# Shaping a minibinder for stromal interaction molecule 1

The target, stromal interaction molecule 1 from Spirurina nematodes (identity inferred from a C. elegans ortholog, and possibly just one domain): MMAIIALIHQDQHVAITADDEKLRDPEGYAAIVQLHHQMDDDQSGSIDRFESNDFLKEDMKFGGSDREKREKAFHHNNDEQITVDDLWEAWFASEERTWTTAQLMNWLENSVKLPQYSNNLIARNIDGRALPRMAVANSSFLSHELGIKNAVHKHKIHLKALDVVLFGFSGS

The starting binder, with 74 residues in three helices: SELDEFKRIAEKLLKILKAKKKNSDSEERENIDELIEELEEIEEKFDERGDELGEDDFREFEFMFKVVYYFLKQ

Predicted starting complex, target first:
């Protein structure tokens, strides 16, 4: 299968590019743009630099390793911030973008531990392309499109989806 | 140690959640109870596994601590 696909691609010069996918999944692209913007704002101190509960904020820096991973993923070796197009190309190349509804259900049930919402995904034919929309902070997607109203559950989905989009699924 | 730091944070978050619960309506209390349950399960893992806890365990603990943090910041 892989060799046949490679031969077809080579012969026809027809491949789904990252730019082509922007047109096929404009909502996913818009989510990546918004995610990039939020990460840029977060770097300026939204979560880690808030003034309220200073001692709690310092303790929450235990996730400094997570922030460090985001900063490493968000900056290249040359200290330049990645662009929207860099983030989109990384997402386009990800296996999780191609998850079927069943694979996304498995993630929701076993990684996020929220099996009660599996039917919400089925009913709306939601697949891996939706993960960036779940990863955007304060997105209306979870409540309005997926019908998930519980604030705690939305935070769980958001944070888990963010890990998948930024780092891939396998141990984050 | 990293485990001692995580124990301290979990205890602090539990104290904050329990204090917040006293002034919360019924819907918020239900959410707070869910978070308390999650943190108490983490504390059980501290006691049961101790030094057997690995990087994946601490990543999941960090995840839950962030869920609590975002909930408190709402």

The site spans two mostly helical stretches of the target. One offers hydrophobic Phe50, Phe55, Leu56, Met60 and Phe62 alongside acidic Asp59 and Asp66. The other runs from Lys149 to Lys160, mixing lysines and histidines with Ala151, Val152 and Leu159. All structures and outcomes here are computed, with no experimental confirmation. Each round mutates the best binder so far, the parent sequence.

1. Would Phe63Glu and Val67Tyr compromise the binder's hold? Yes, severely, the prediction says. In the parent, Phe63 lies against target Lys156, Leu159 and Lys160, and Val67 against His155 and Lys156. The variant finds no reliable binding position. Putting a charge and a bulky ring into this nonpolar packing plausibly disrupts it.

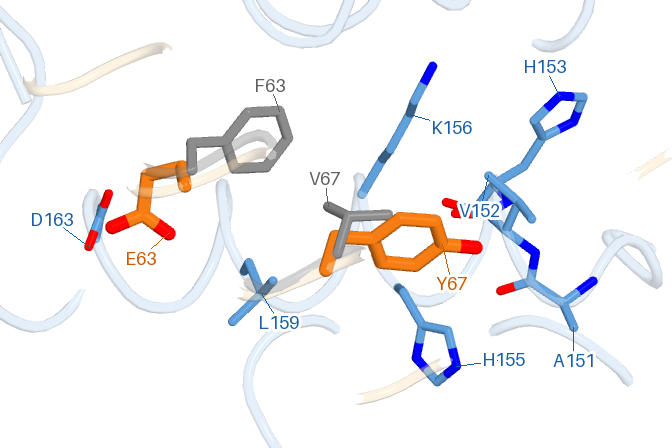
Val67Tyr and Phe63Glu laid onto the parent's pose near target His155, Lys156 and Leu159, with old side chains gray, new ones orange and target residues blue. Dashes in these pictures mark polar contacts in a single prediction; only those that persist from model to model count as bonds in the text.

2. Would Ile36Leu and Lys73Gln hurt how the binder sticks? No, they are predicted to help, and both join the parent sequence. Position 36 stays off the interface. Lys73 rested on target Phe50, while Gln73 grazes Arg49 and Asn53. Binder Ile16, Tyr69 and Tyr70 gain contacts with target Phe55, Phe50 and Arg49, respectively. Removing a positive charge near Arg49 may help, though neither mutation is tested alone.

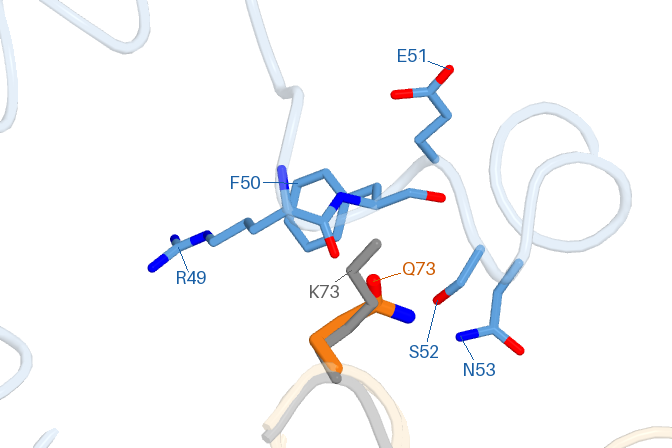
Lys73Gln beside target Arg49, Phe50 and Asn53.

3. Suppose Glu2Arg and Lys66Tyr are introduced: what happens to binding? Little change is predicted, so the parent stays. Position 2 makes no lasting contact either way. Tyr66 gives up the lysine's salt bridge to target Asp66, but escapes the like charge of Arg70 and packs against Met60. These effects may cancel.

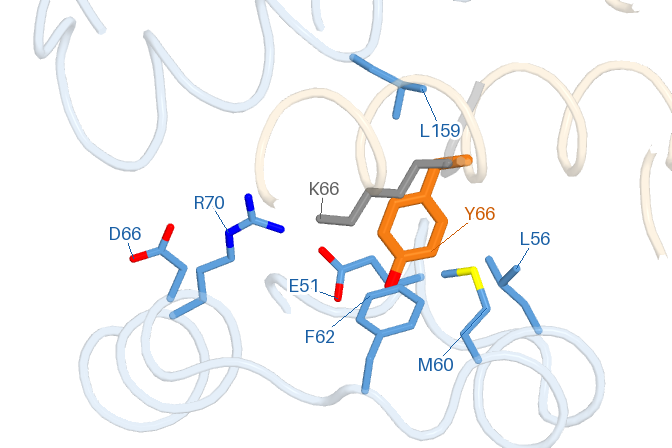
Lys66Tyr among target Met60, Asp66 and Arg70.

4. Are Tyr70Glu and Gln74Lys positive, negative or null for affinity? Strongly negative, as modelled. Tyr70 covers target Arg49, Phe50, His155 and Leu159. Glu70 keeps the last two and hydrogen-bonds to His155, but no longer reaches across both stretches. Lys74 loses the glutamine's hydrogen bond to target His155. Either loss could matter.

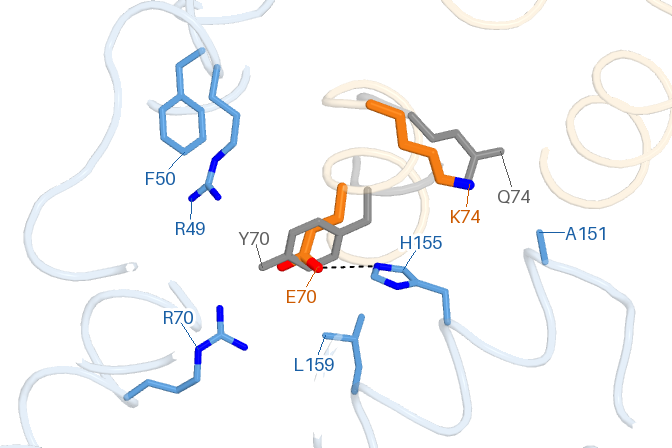
Tyr70Glu and Gln74Lys near target Phe50, His155 and Leu159.

5. Do Ile9Thr, Asn31Glu and Glu60Asp help or harm binding? They help, by prediction, and all three enter the parent sequence. Asn31 hydrogen-bonded to target Asn150; the longer Glu31 bonds to the backbone of Ala151 and packs on Ala151 and Val152. Binder Phe71 now reaches Ala151 too. These gains may outweigh several losses: Thr9 only brushes the target where isoleucine packed on Asp59 and Met60, and binder positions 60 and 34 lose salt bridges to target Lys160 and Lys156.

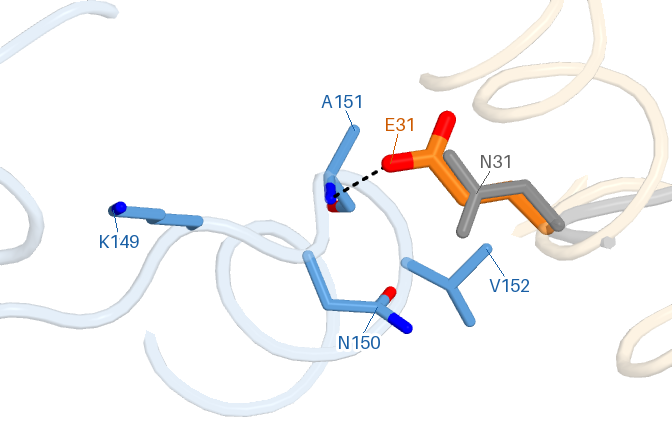
Asn31Glu beside target Asn150, Ala151 and Val152.

6. Would a variant with Glu31Ser and Lys66Ile beat the parent? No, it is expected to fall far short. The short Ser31 loses the backbone bond to target Ala151 and only skims Asn150 and Val152. Ile66 touches target Asp66 and Leu159 but cannot form a salt bridge. Since round 3 tolerates losing that bridge, suspicion falls on the serine or on isoleucine's branched shape.

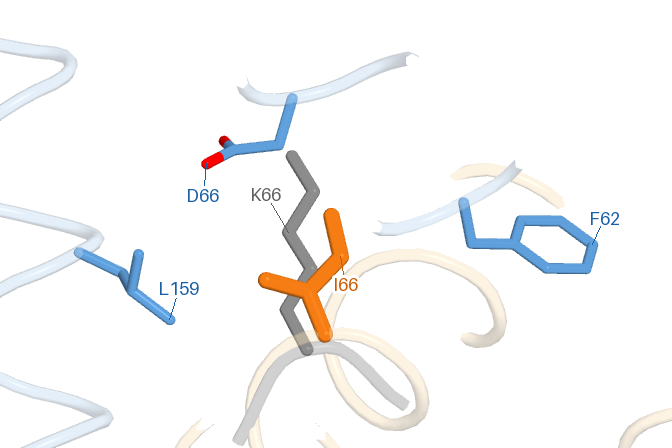
Lys66Ile with target Phe62, Asp66 and Leu159.

7. Are Thr9Ile, Glu31Asp and Met64His likely to loosen the binder's grip? Yes, the predicted grip weakens. Ile9 regains target Asp59, and binder Glu34 recovers its bridge to Lys156. However, His64 drops methionine's packing on target Lys156, and Asp31 bonds to Asn150 instead of Ala151. Aspartate keeps the charge with one carbon fewer, which suggests that reach matters here.

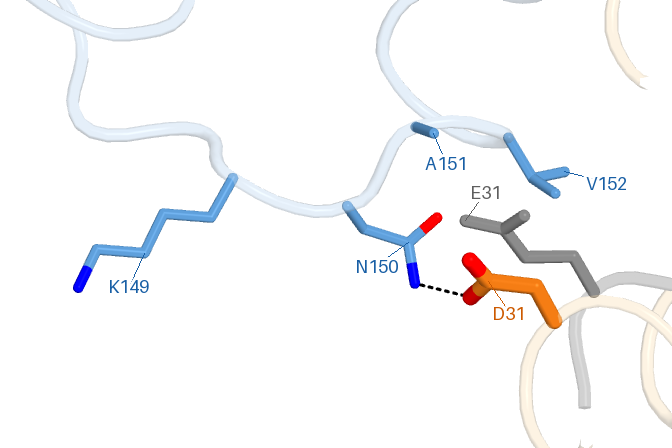
Glu31Asp next to target Asn150, Ala151 and Val152.

8. Would Phe46Leu, Met64Thr and Lys66Tyr hurt binding? Yes, they are predicted to hurt badly. Tyr66 swaps the salt bridge for target Leu56, Met60 and Phe62, while Thr64 leaves Lys156. Binder Tyr69, Phe71 and Gln74 also lose contacts. Tyr66 was tolerated on an earlier parent, so the other mutations look more suspect, although position 46 has no stable target contact with either residue.

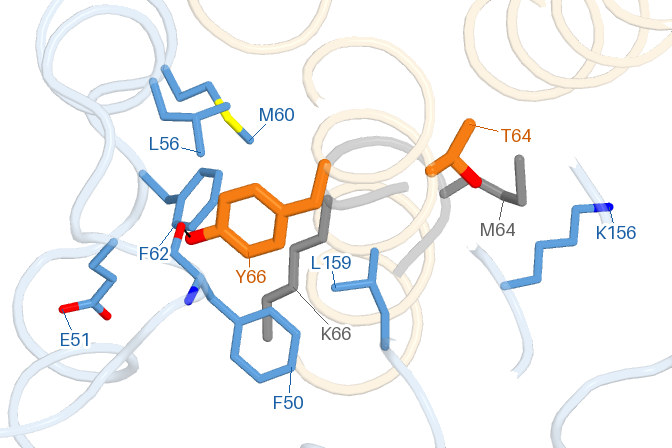
Lys66Tyr and Met64Thr near target Leu56, Met60, Phe62 and Lys156.

9. What happens with Glu38Gly, Val67Ala and Phe71Met? Predicted binding weakens sharply, and no dependable complex emerges. The parent's Glu38 forms a salt bridge with target Lys156, Val67 packs against that same lysine, and Phe71 covers Ala151 and Val152. Stripping two partners from Lys156 is a plausible cause, and glycine may also destabilize the second helix.

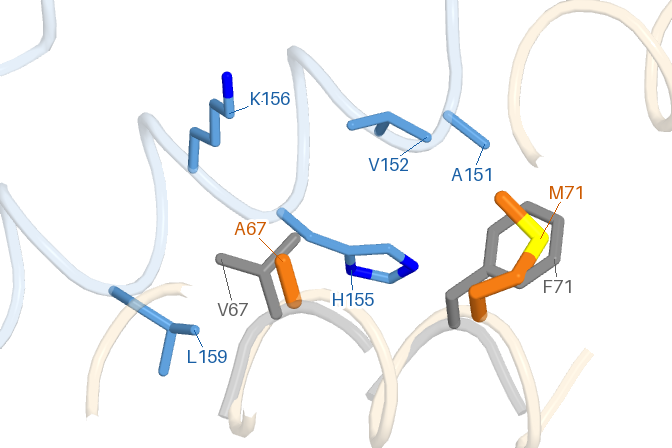
Val67Ala and Phe71Met laid onto the parent's pose near target Ala151, Val152 and Lys156.

10. How do Leu35Phe and Phe71Ser rate for affinity? Null, in the model, and the parent stays. Ser71 gives up target Ala151 and Val152 and just grazes His155. Phe35 covers all three, where leucine touched only Val152. The binder shifts, and its Lys12 switches salt bridges from target Asp59 to Glu58. One ring appears to stand in for the other from a neighboring helix.

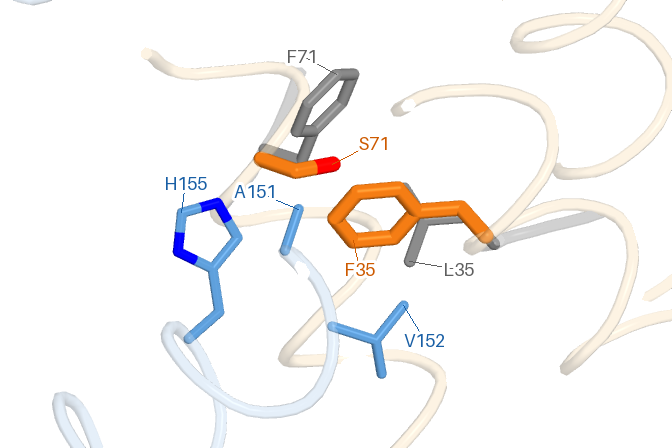
Leu35Phe and Phe71Ser by target Ala151, Val152 and His155, with the parent laid onto the new pose.

11. Put plainly, do Glu34Phe and Tyr69Trp help or harm? They harm predicted binding considerably. Phe34 packs on target Leu114, Val152 and His153, but cannot make glutamate's hydrogen bonds to Asn150 and His153. Trp69 keeps target Phe50 and Leu56 while trading Met60 for Asn53. The binder moves and its Phe63 leaves target Lys156, so the larger rings may be displacing useful contacts.

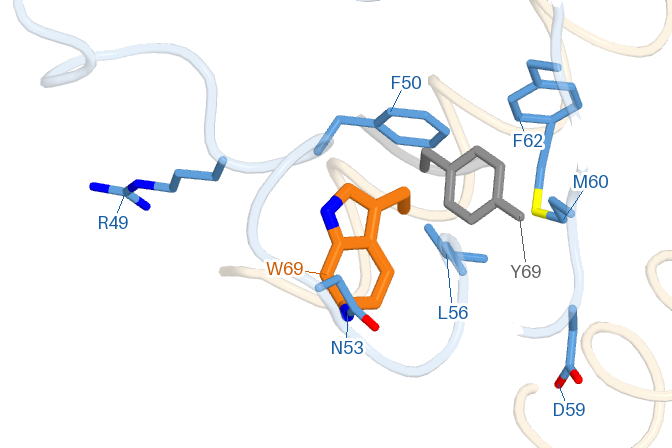
Tyr69Trp among target Phe50, Asn53, Leu56 and Met60.

12. Would Glu27Thr, Glu31Lys and Tyr69Leu outdo the parent? No, the variant is predicted to trail far behind. Thr27 loses a faint contact with target Lys149. Lys31 still touches target Ala151 but lacks the backbone bond, and brings positive charge to a lysine-rich stretch, which may be unwelcome. Leu69 loses tyrosine's contacts with target Phe50, Leu56 and Met60, and the binder shifts.

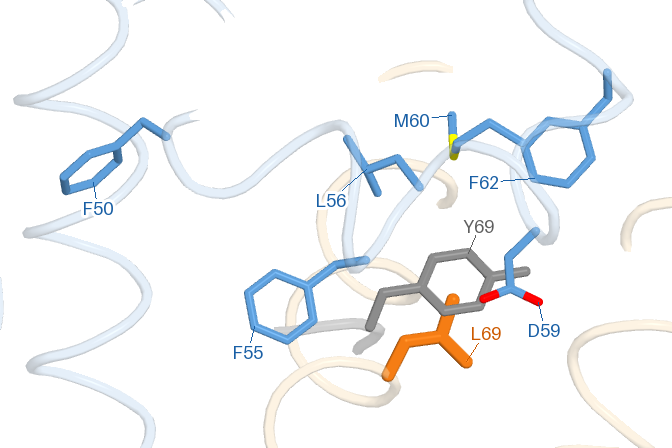
Tyr69Leu near target Phe50, Leu56 and Met60.

13. Would Glu31His, Leu35Met and Tyr69Ile compromise the hold? Yes, the computed hold is far weaker, with no trustworthy placement of the binder. The mutations replace two residues resting on target Val152, plus the ring on Phe50, Leu56 and Met60. Disturbing both stretches together may be too much, but there are no new contacts to show why.

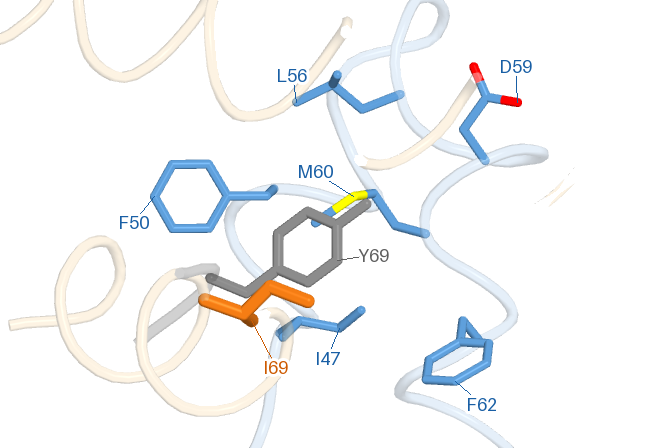
Tyr69Ile near target Phe50, Leu56 and Met60.

14. Would Glu31Ile and Lys66Ser make the binder stick less well? Yes, they are expected to. Ile31 keeps target Val152 but has no polar group for the Ala151 backbone. Ser66 trades the bridge to target Asp66 for a hydrogen bond to the backbone of Phe50. The binder repositions, regaining its bridge to target Lys160 but losing packing from its Ile16, Leu35 and Tyr69, apparently a poor exchange.

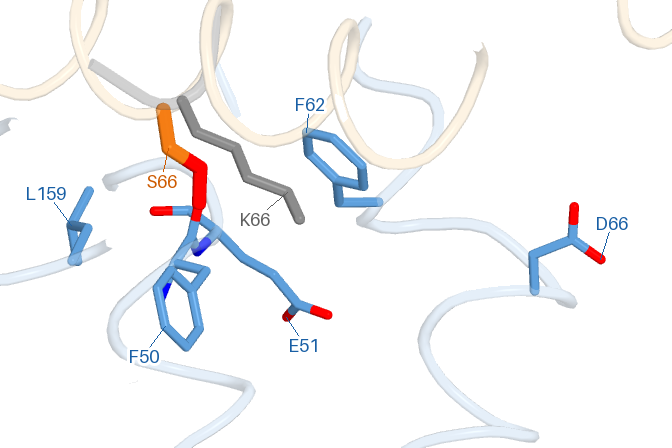
Lys66Ser with target Phe50 and Asp66.

15. Suppose Phe65Tyr, Tyr69Phe and Leu72Met go in: how does binding respond? The prediction hardly changes, and the parent stays. As the binder shifts, position 65 moves from target Phe62 to Phe55, Met72 loses a slight touch on Leu56, and Phe69 makes no lasting contact. The contacts don't explain this tolerance, but it suggests tyrosine's packing at 69 is not indispensable.

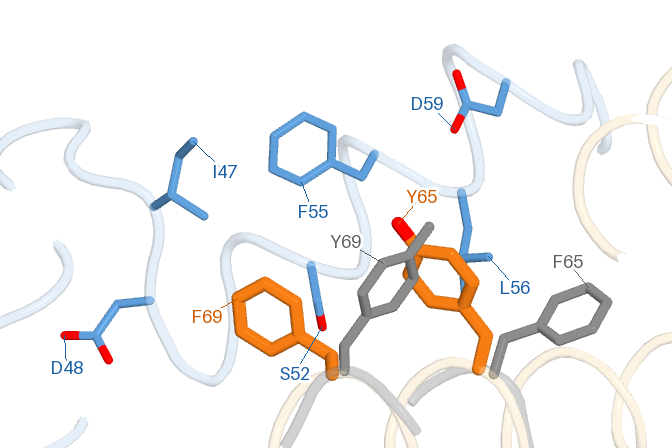
Tyr69Phe and Phe65Tyr near target Phe55 and Leu56, with the parent laid onto the new pose.

16. Are Arg29Lys and Glu37Asp positive, negative or null? Null, by prediction, so neither is kept. Both preserve charge and stay clear of the target, which probably explains the result. Binder Lys12 picks up target Phe55 without evident benefit.

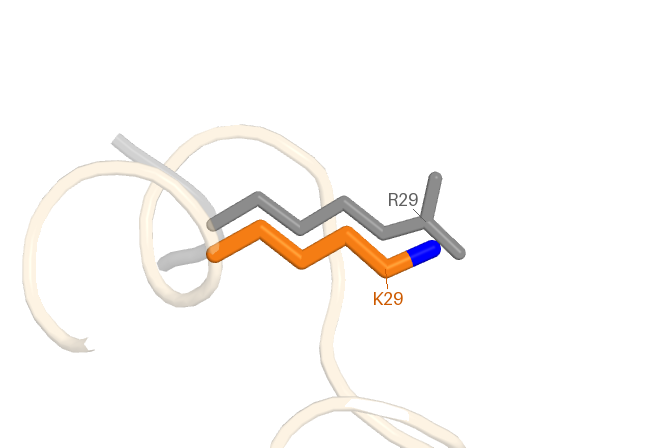
Arg29Lys, with no target residue close enough to draw.

17. Do Lys12Asn, Glu34Thr and Met64Phe help or harm? They do substantial harm to modelled binding. Asn12 loses the salt bridge to target Asp59. Thr34 merely brushes target Val152 in place of hydrogen bonds to Asn150 and His153, and Phe64 leaves Lys156. Three long, flexible side chains lose their partners together, so none can be singled out.

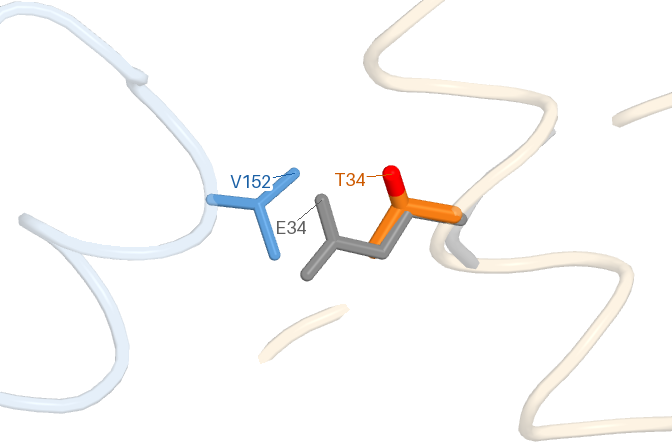
Glu34Thr beside target Val152, with the parent laid onto the new pose.

The best design comes from round 5 and carries Ile9Thr, Asn31Glu, Ile36Leu, Glu60Asp and Lys73Gln. It is predicted to bind far better than the starting binder, with a confidently modelled interface.

Its sequence: SELDEFKRTAEKLLKILKAKKKNSDSEEREEIDELLEELEEIEEKFDERGDELGEDDFRDFEFMFKVVYYFLQQ

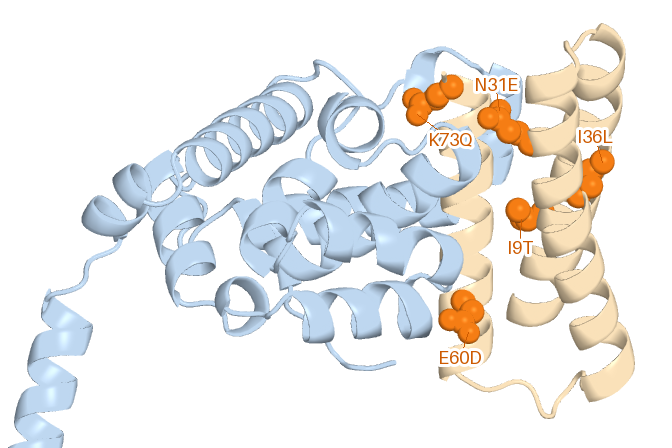
The final complex, with the target pale blue, the binder pale orange and side chains that differ from the start as orange spheres.

What does this target want? Mutations always came in groups, so the lessons are inferences. The predictions favor a largely nonpolar third helix: binder Phe63, Met64 and Val67 around target Lys156, Tyr70 on His155, His158 and Leu159, and Phe65 and Tyr69 on the opposite hydrophobic stretch. Target Ala151 and Val152 seem to want a ring, from binder position 71 or perhaps 35.

Around that core, the predictions favor long polar side chains: binder Glu31 reaching the target's Ala151 backbone, Glu34 bonding to Asn150 and His153, Glu38 pairing with Lys156, and Lys12 with Asp59. Neutral glutamine suits binder position 73, resting on target Phe50 in the final model, and position 74, bonding to His155. Position 66 takes lysine or, in one setting, tyrosine.

The predictions argue against replacing binder Glu31, Glu34 or Met64, resizing Val67, or putting acids at 63 or 70. At 69, only phenylalanine appears in a variant that matches the parent; those with tryptophan, leucine or isoleucine are all predicted to bind far worse.